The target is a bacterial UDP-N-acetylglucosamine pyrophosphorylase, possibly a single domain of it.

Target sequence: MYDNLKCKTLFNLDETIAKDIFNDVTFPWEVLPKIKDFIIELGKTLSLEEYSHPQEDIWIAKSATIAANASINGPCIIGKKTEVRPGAFIRGNAIVGEYCVVGNSTELKNVILFNNVQVPHYNYVGDSILGYKSHMGAGSITSNVKSDKSNVTIRYEGDLIETGLKKMGAILGNYVEVGCNSVMNPGTIIGSNTNVYPLSMIRGYIPKGSIYKKQGDIVEKRAD

Starting nanobody, numbered sequentially along the chain: QVQLQESGGGLVQPGGSLRLSCAASGSISSNTFMGWYRQVPGKERELVATILSDGSTYFADSARGRFTISRGNAKNTVYLQMNNLKPEDTAVYYCWSVPAYNYADDTWGQGTQVTVSS

Predicted structure:
């Protein structure tokens, strides 16, 4: 039953402070509507020895580095040792893990970034979940609304899976590398250990351990 | 190092008002939060209200509508005006400050007791 799309298959749940949002769901897109309220629940458990709590809906680890001109709106949690660089724009409903990079002119909205995720340059990440150590190359974005405004579907091995969501960007497994200036269409799911060439247009499911060269040209990575 | 000194705590009847003051000594950088937390014995400290250098204010749900927060003329003093006080507002109130660019540099006052009882 779509095992490659399940949370326990896609993610290393020990590499996120948000582990418990996944307890009552099978598929990762099911958590996207829950992120806002979950930030409040999780934030109340965080130690004021380790986290600053400057606003009711914002928790920022004391060990994080926040650039003077970054803009941070709640609800939001920013994890330990994460860098939020000049010009970053966190619009809200964002859970940013530990050791992440949220870079120059990167915009986040309604996201979960697992630990060690890098979105370092001119990225848009909306209604998306980025797994452990995934990386979006400069200028790559998650498109999160279909042109006809219909609910997002996931193209998986000949099937169209209904999400029930009008907004959904991308879901990246662990160690995914998305090449610069690539566009992930709504409902993109990329399995762990997959590399995507620069300037790619991506739609649907990309199997784990793949190289995505272009639409219709996906090859298996060699185990060297 | 910034040092914070609270004043204005005390005993008040339900429905009464108190005004807490927090004076900062030392240099306060631009883009700094100042504000108030409170702690009931046996519970964690909880946010009450904060004010940023640009005058923006933020309130916990429990305080919204009953409390106001403001800065003094020199911006080194912050006031918490507490109106329509209830017994559940009884707590130690701590002044708190942090630069928005370096959340590791937070500073806490010693706390002032507020007791709301008949």

All structures and binding outcomes here are computed predictions, with no affinity measurements behind them.

The first step edits Phe33 to Trp in the binder's CDR1, where the phenyl ring rests against the target's Pro54 and Gln55. Predicted affinity is higher, and this variant becomes the template, the design on which further edits are made. Trp33 keeps the same partners, while the binder's Tyr103 loses its contact with target Pro54. Aromatic faces pack well against proline rings, and the broader indole may cover this part of the target loop more fully.

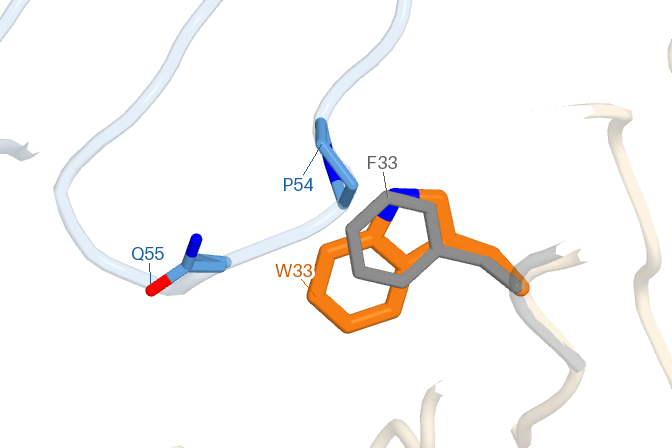
Phe33 to Trp beside target Pro54 and Gln55, with the old side chain in gray, the new one in orange and target residues in blue. These views use one predicted model apiece and draw its polar contacts as dashes; the text goes by what most predictions agree on, which may be fewer bonds.

The next step changes Trp96 to Tyr in CDR3. The tryptophan also lies against the target's Pro54. By the model, the variant is far less likely to bind, and the template keeps Trp96. No reliable bound arrangement emerges, so there are no new contacts to inspect. Tyrosine is aromatic too, but its single ring may fail to fill the space that the indole occupies beside the proline.

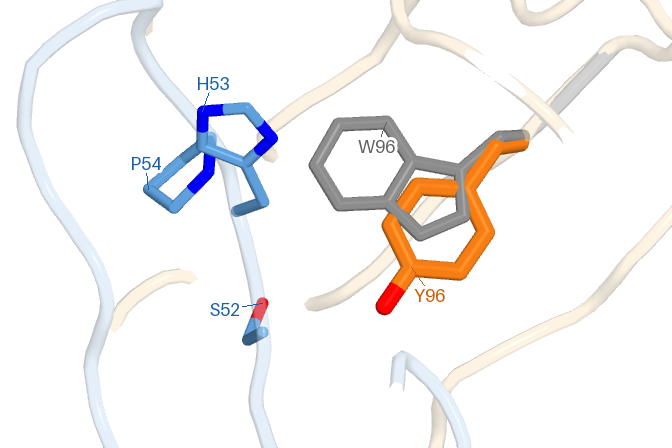
Trp96 to Tyr, laid onto the template's pose, with target Ser52, His53 and Pro54.

In CDR2, Tyr58 lies along the target's Gln55, and the edit is Tyr58 to Leu. This is computed to be strongly unfavorable, so the tyrosine stays. The model cannot place the variant on the target with confidence. A flat ring offers a glutamine side chain a broad surface to lie on, which the shorter, branched leucine probably cannot supply.

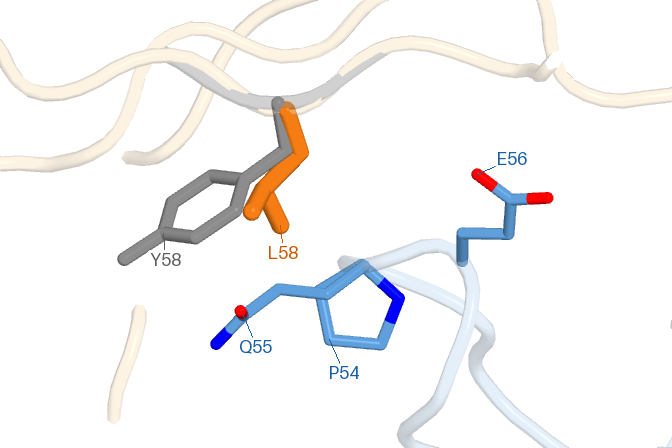
Tyr58 to Leu, superimposed on the template's pose, with target Pro54, Gln55 and Glu56.

Tyr103 to Arg alters a CDR3 residue that contacts the target's Ser52, Ile60 and Ile66. Predicted affinity is much lower, and the edit is dropped. The complex no longer has a dependable geometry. The two isoleucines form a nonpolar patch that suits an aromatic ring, and a flexible, charged side chain is likely to be a poor substitute there.

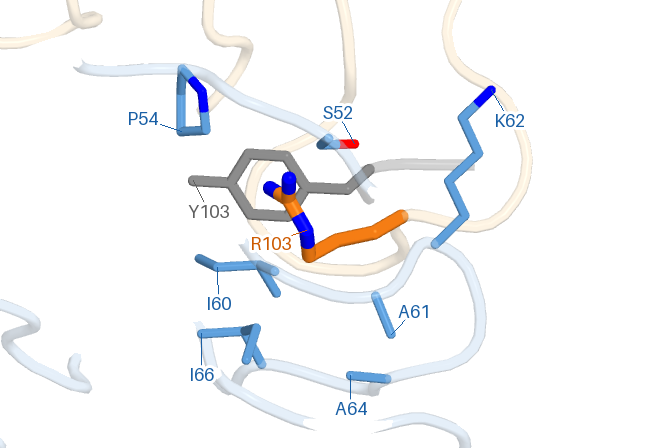
Tyr103 to Arg among target residues including Ser52, Ile60, Lys62 and Ile66.

The neighboring CDR3 position is edited next, Ala104 to Gly. In the template, the alanine only grazes the target's Lys62. The computed effect is highly unfavorable, and Ala104 is retained. The binding mode becomes uncertain, a larger change than so light a contact can explain. One possibility is that the methyl group helps hold the shape of the loop next to Tyr103, and that glycine leaves this stretch too mobile.

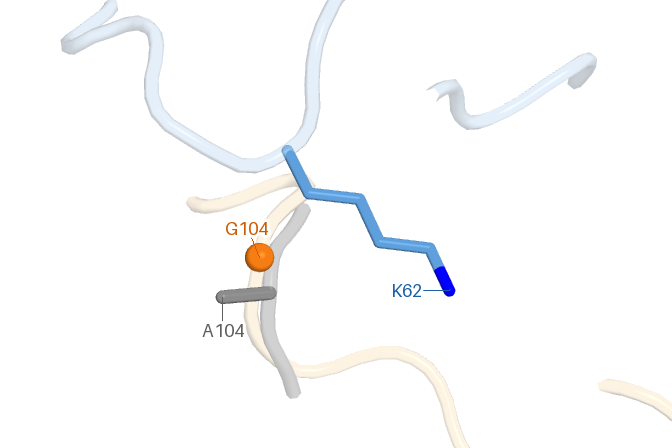
Ala104 to Gly next to target Lys62.

Another step at position 103 makes the edit Tyr103 to Asn, again replacing the ring that lies on target Ser52, Ile60 and Ile66. The model rates this variant as much less likely to bind, and the template is unchanged. No well-defined complex is found. Asparagine is short and neutral whereas arginine is long and charged, so their shared outcome suggests that the main cost is the loss of the ring over the isoleucines.

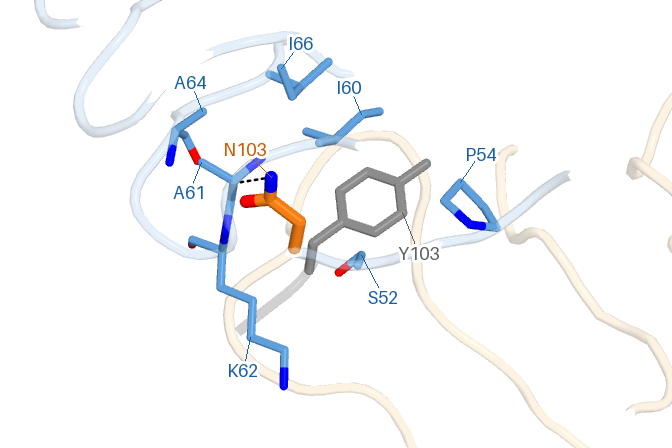
Tyr103 to Asn, with the surrounding target residues including Ser52, Pro54, Ile60 and Ile66.

Back in CDR1, the edit Trp33 to His replaces the indole that covers the target's Pro54 and Gln55. The result is a far lower predicted affinity, so Trp33 remains. The model does not settle on a position for this binder. Histidine is aromatic, but it is smaller and more polar than either phenylalanine or tryptophan, and it probably offers the proline too little nonpolar surface.

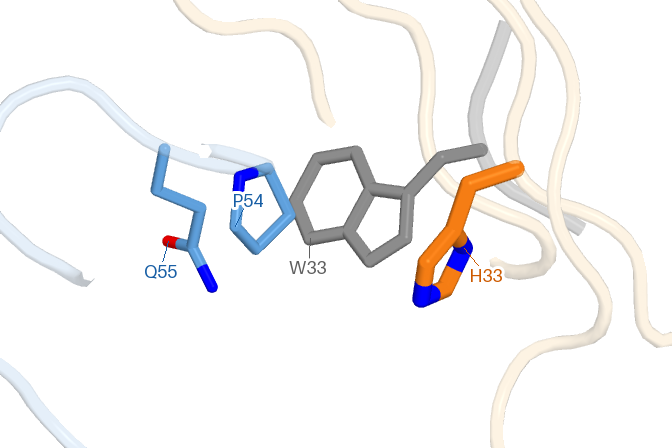
Trp33 to His beside target Pro54 and Gln55.

Tyr101 to Gly removes a CDR3 side chain that rests on the target's Ala68. The edit is computed to be favorable, and Gly101 joins Trp33 in the template. The glycine makes only a glancing contact with target Ile66, so added packing does not account for the gain. The ring may have been crowding the interface, or glycine's greater backbone freedom may let CDR3 seat its other residues more comfortably.

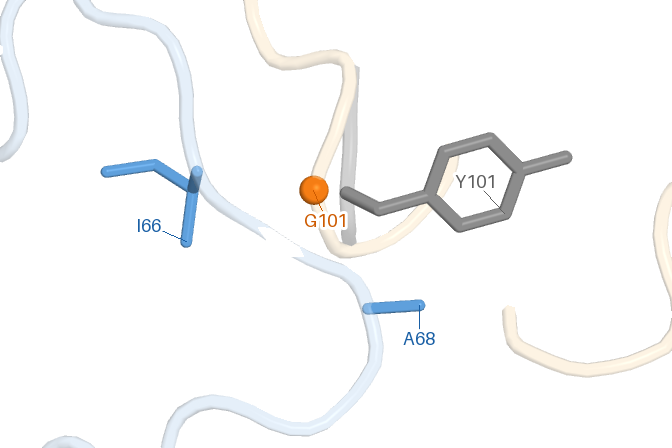
Tyr101 to Gly near target Ile66 and Ala68.

The following step is Ala100 to Ile, at a CDR3 position with no persistent contact with the target. Binding is far less likely, by the model, and the alanine is kept. The variant has no trustworthy docked structure, and the template's contacts do not say why. A bulky side chain that branches at its beta carbon restricts the backbone, and could disturb the turn of the loop even without touching the target.

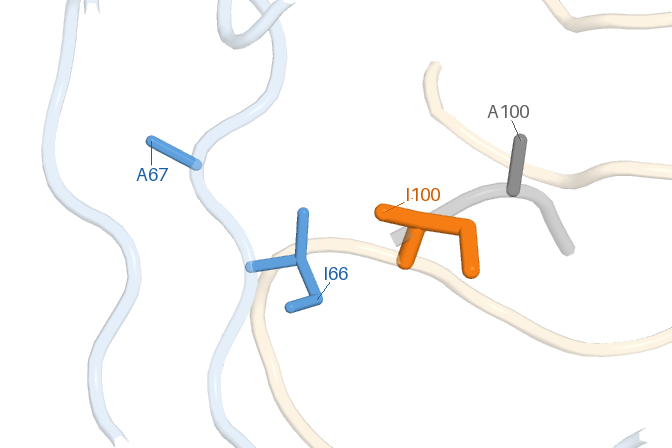
Ala100 to Ile, shown with target Ile66 and Ala67.

Ala104 to Phe enlarges a CDR3 residue that, in the current template, sits against the target's Lys62. Predicted affinity is much lower, and the edit is not carried forward. The model gives no convincing complex. Although an aromatic ring can pair well with lysine, there may be no room for one here. Taken with the glycine result, this suggests that position 104 needs a side chain, but a small one.

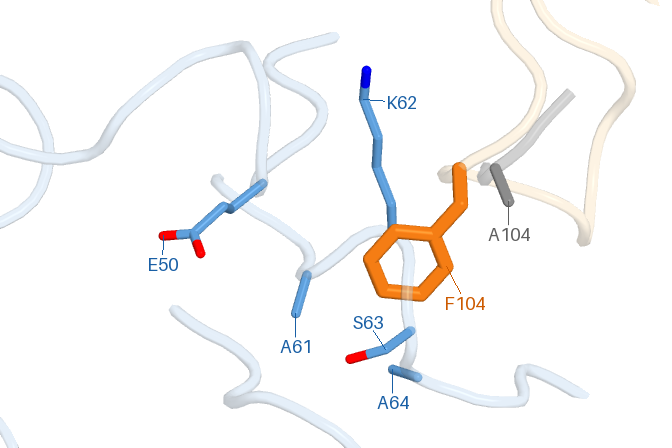
Ala104 to Phe, laid onto the template's pose, with nearby target residues including Ala61, Lys62 and Ser63.

In CDR2, Thr50 forms a hydrogen bond to the backbone of the target's Pro54, and the edit is Thr50 to Ser. It is computed to be unfavorable, so the template keeps threonine. Ser50 makes the same hydrogen bond, which leaves the difference unexplained by the contacts. Threonine's extra methyl group may hold the hydroxyl in a useful orientation or support the surrounding side chains.

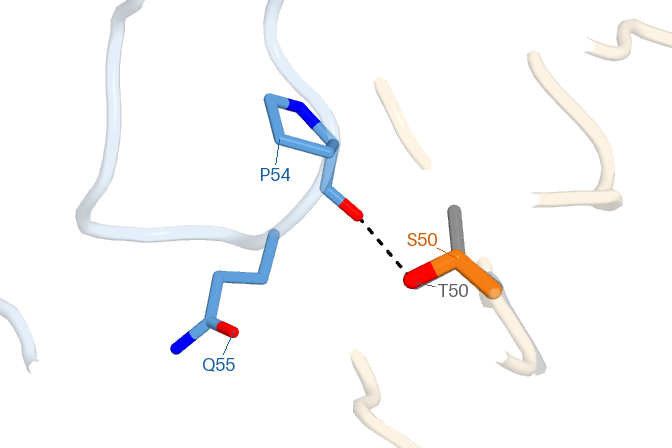
Thr50 to Ser beside target Pro54 and Gln55.

Gly101 to Phe puts a ring at the CDR3 position where glycine just brushes the target's Ile66. The variant is less likely to bind, by the model, and Gly101 stays. Phe101 does reach more of the target, packing against Ile66, Ala67 and Ala68, yet the added contact brings no advantage. Both tyrosine and phenylalanine fall behind glycine here, which suggests that space or backbone freedom matters more at this position than nonpolar packing.

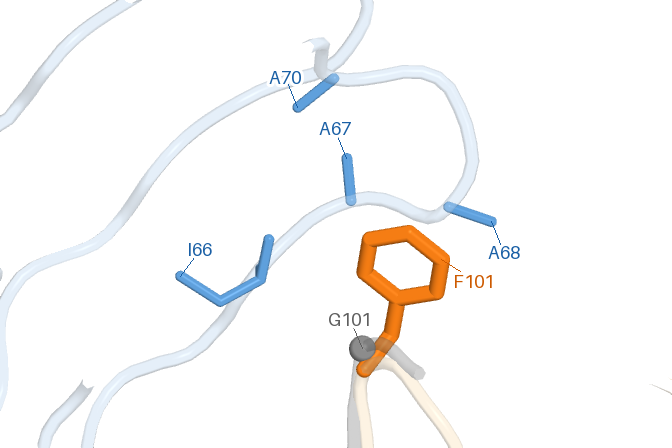
Gly101 to Phe with target Ile66, Ala67, Ala68 and Ala70.

The edit Thr50 to Ala revisits the CDR2 residue that hydrogen-bonds to the main chain of target Pro54. Predicted affinity is far lower, and Thr50 is again retained. The model can no longer orient the binder reliably. Alanine has no hydroxyl to offer the proline's carbonyl oxygen. Since serine keeps the bond and suffers a smaller loss, the hydroxyl appears to be the essential feature, with threonine's methyl adding a further benefit.

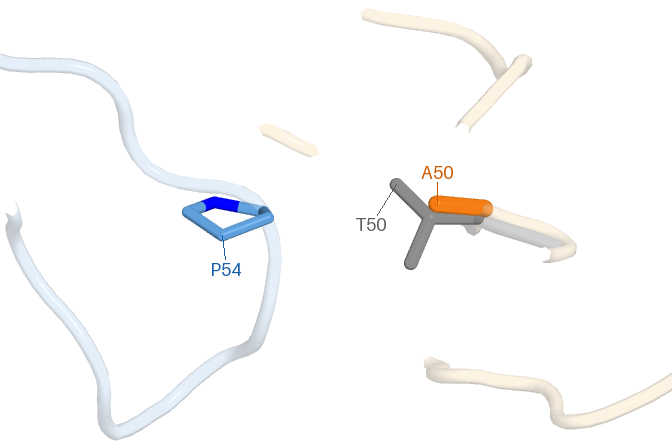
Thr50 to Ala, superimposed on the template's pose, with target Pro54.

The next step combines two binder edits, Trp33 to Tyr in CDR1 and Asp54 to Asn in CDR2. The tryptophan packs against the target's Pro54 and Gln55, while the aspartate has no lasting contact with the target. Together the edits are computed to be favorable, and both enter the template. Tyr33 preserves the packing and adds a hydrogen bond to target Gln55, and the binder's Tyr103 regains its contact with target Pro54. Asn54 still makes no steady contact. A ring with a hydroxyl plausibly suits a proline followed by a glutamine, but removing a negative charge could also help, and neither edit is tested alone.

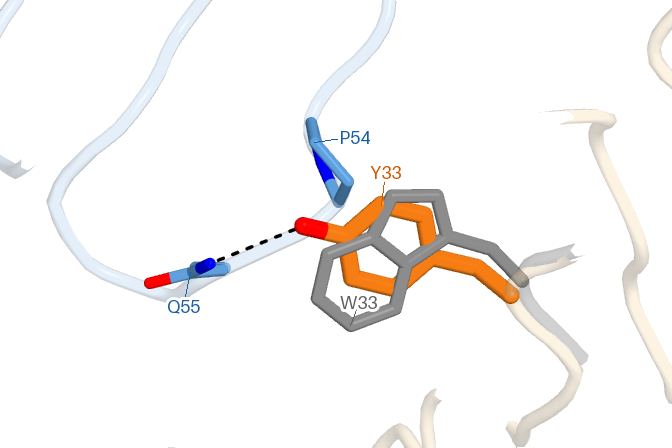
Trp33 to Tyr beside target Pro54 and Gln55.

Tyr33 to Phe is then paired with Val98 to Pro. The CDR1 tyrosine lies on the target's Pro54 and Gln55 and hydrogen-bonds to the latter, while the CDR3 valine only skims target Ser52. The model finds this variant much less likely to bind, and neither edit is kept. Its placement on the target is unresolved. Phenylalanine gives up the hydroxyl, and proline constrains the backbone and may reshape CDR3. The starting design forms a complex with Phe33, which casts some suspicion on the proline, but the two effects cannot be separated.

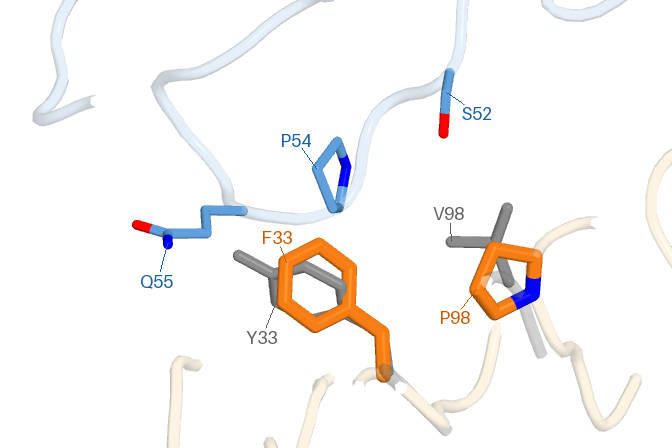
Tyr33 to Phe and Val98 to Pro, laid onto the template's pose, with target Ser52, Pro54 and Gln55.

Tyr33 to Leu is a single edit at the same CDR1 position, replacing both the ring against target Pro54 and Gln55 and the hydrogen bond to Gln55. It is computed to be strongly unfavorable, and Tyr33 stays. No credible bound structure results. Leucine is nonpolar but not flat, while histidine is flat but small and polar, so the series suggests that this site needs a broad, largely nonpolar aromatic face.

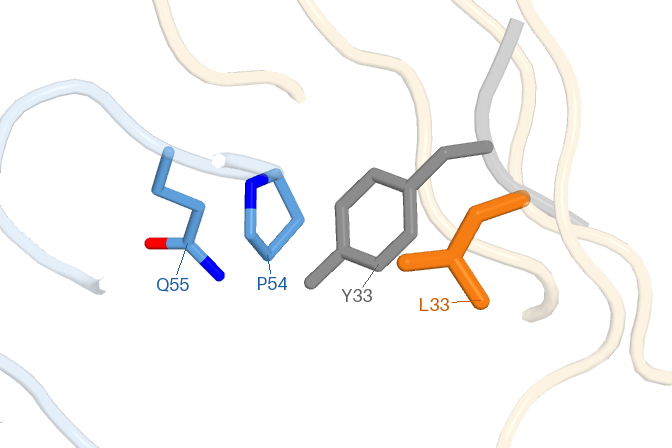
Tyr33 to Leu beside target Pro54 and Gln55.

The best design overall is the template carrying Tyr33, Asn54 and Gly101. Its predicted affinity is much higher than that of the starting nanobody, and its interface is modelled with confidence.

Final sequence: QVQLQESGGGLVQPGGSLRLSCAASGSISSNTYMGWYRQVPGKERELVATILSNGSTYFADSARGRFTISRGNAKNTVYLQMNNLKPEDTAVYYCWSVPAGNYADDTWGQGTQVTVSS

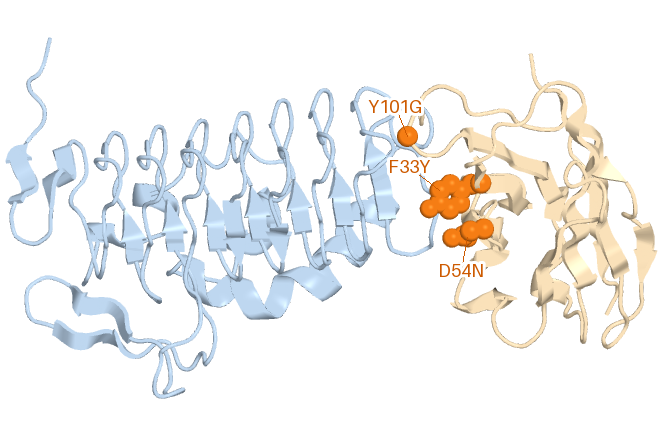
The whole final complex, with the target in pale blue, the binder in pale orange and the side chains that differ from the start as orange spheres.

Against this target, the predictions favor a binder that surrounds the loop from Ser52 to Glu56 with aromatic side chains. Target Pro54 is met by the binder's Tyr33, Trp96 and Tyr103, and target Gln55 by Tyr33 and Tyr58. Position 33 needs a sizeable ring, with tyrosine also supplying a hydrogen bond, and position 96 prefers tryptophan to tyrosine. Tyr103 additionally covers the target's Ile60 and Ile66. Position 50 needs a hydroxyl for the backbone of Pro54, preferably that of threonine.

Other contacts complete the modelled interface, although no edit tests them. In the binder's framework, Tyr37 and Trp108 rest on target Leu48, Tyr37 hydrogen-bonds to the backbone of target His53, and Leu47 lies along target His53, Gln55 and Glu56. Salt bridges join the binder's Arg64 to Glu56 and its Asp106 to Lys62. The binder's Asp61 has a backbone-mediated hydrogen bond with Glu56, but also places a like charge close to it.

The predictions also favor small residues around Tyr103, with alanine at 100 and 104 and glycine at 101. The edits to avoid are those that add bulk at these positions, remove the methyl at 104 or the hydroxyl at 50, or replace the rings at 33, 58 and 103 with aliphatic or strongly polar side chains.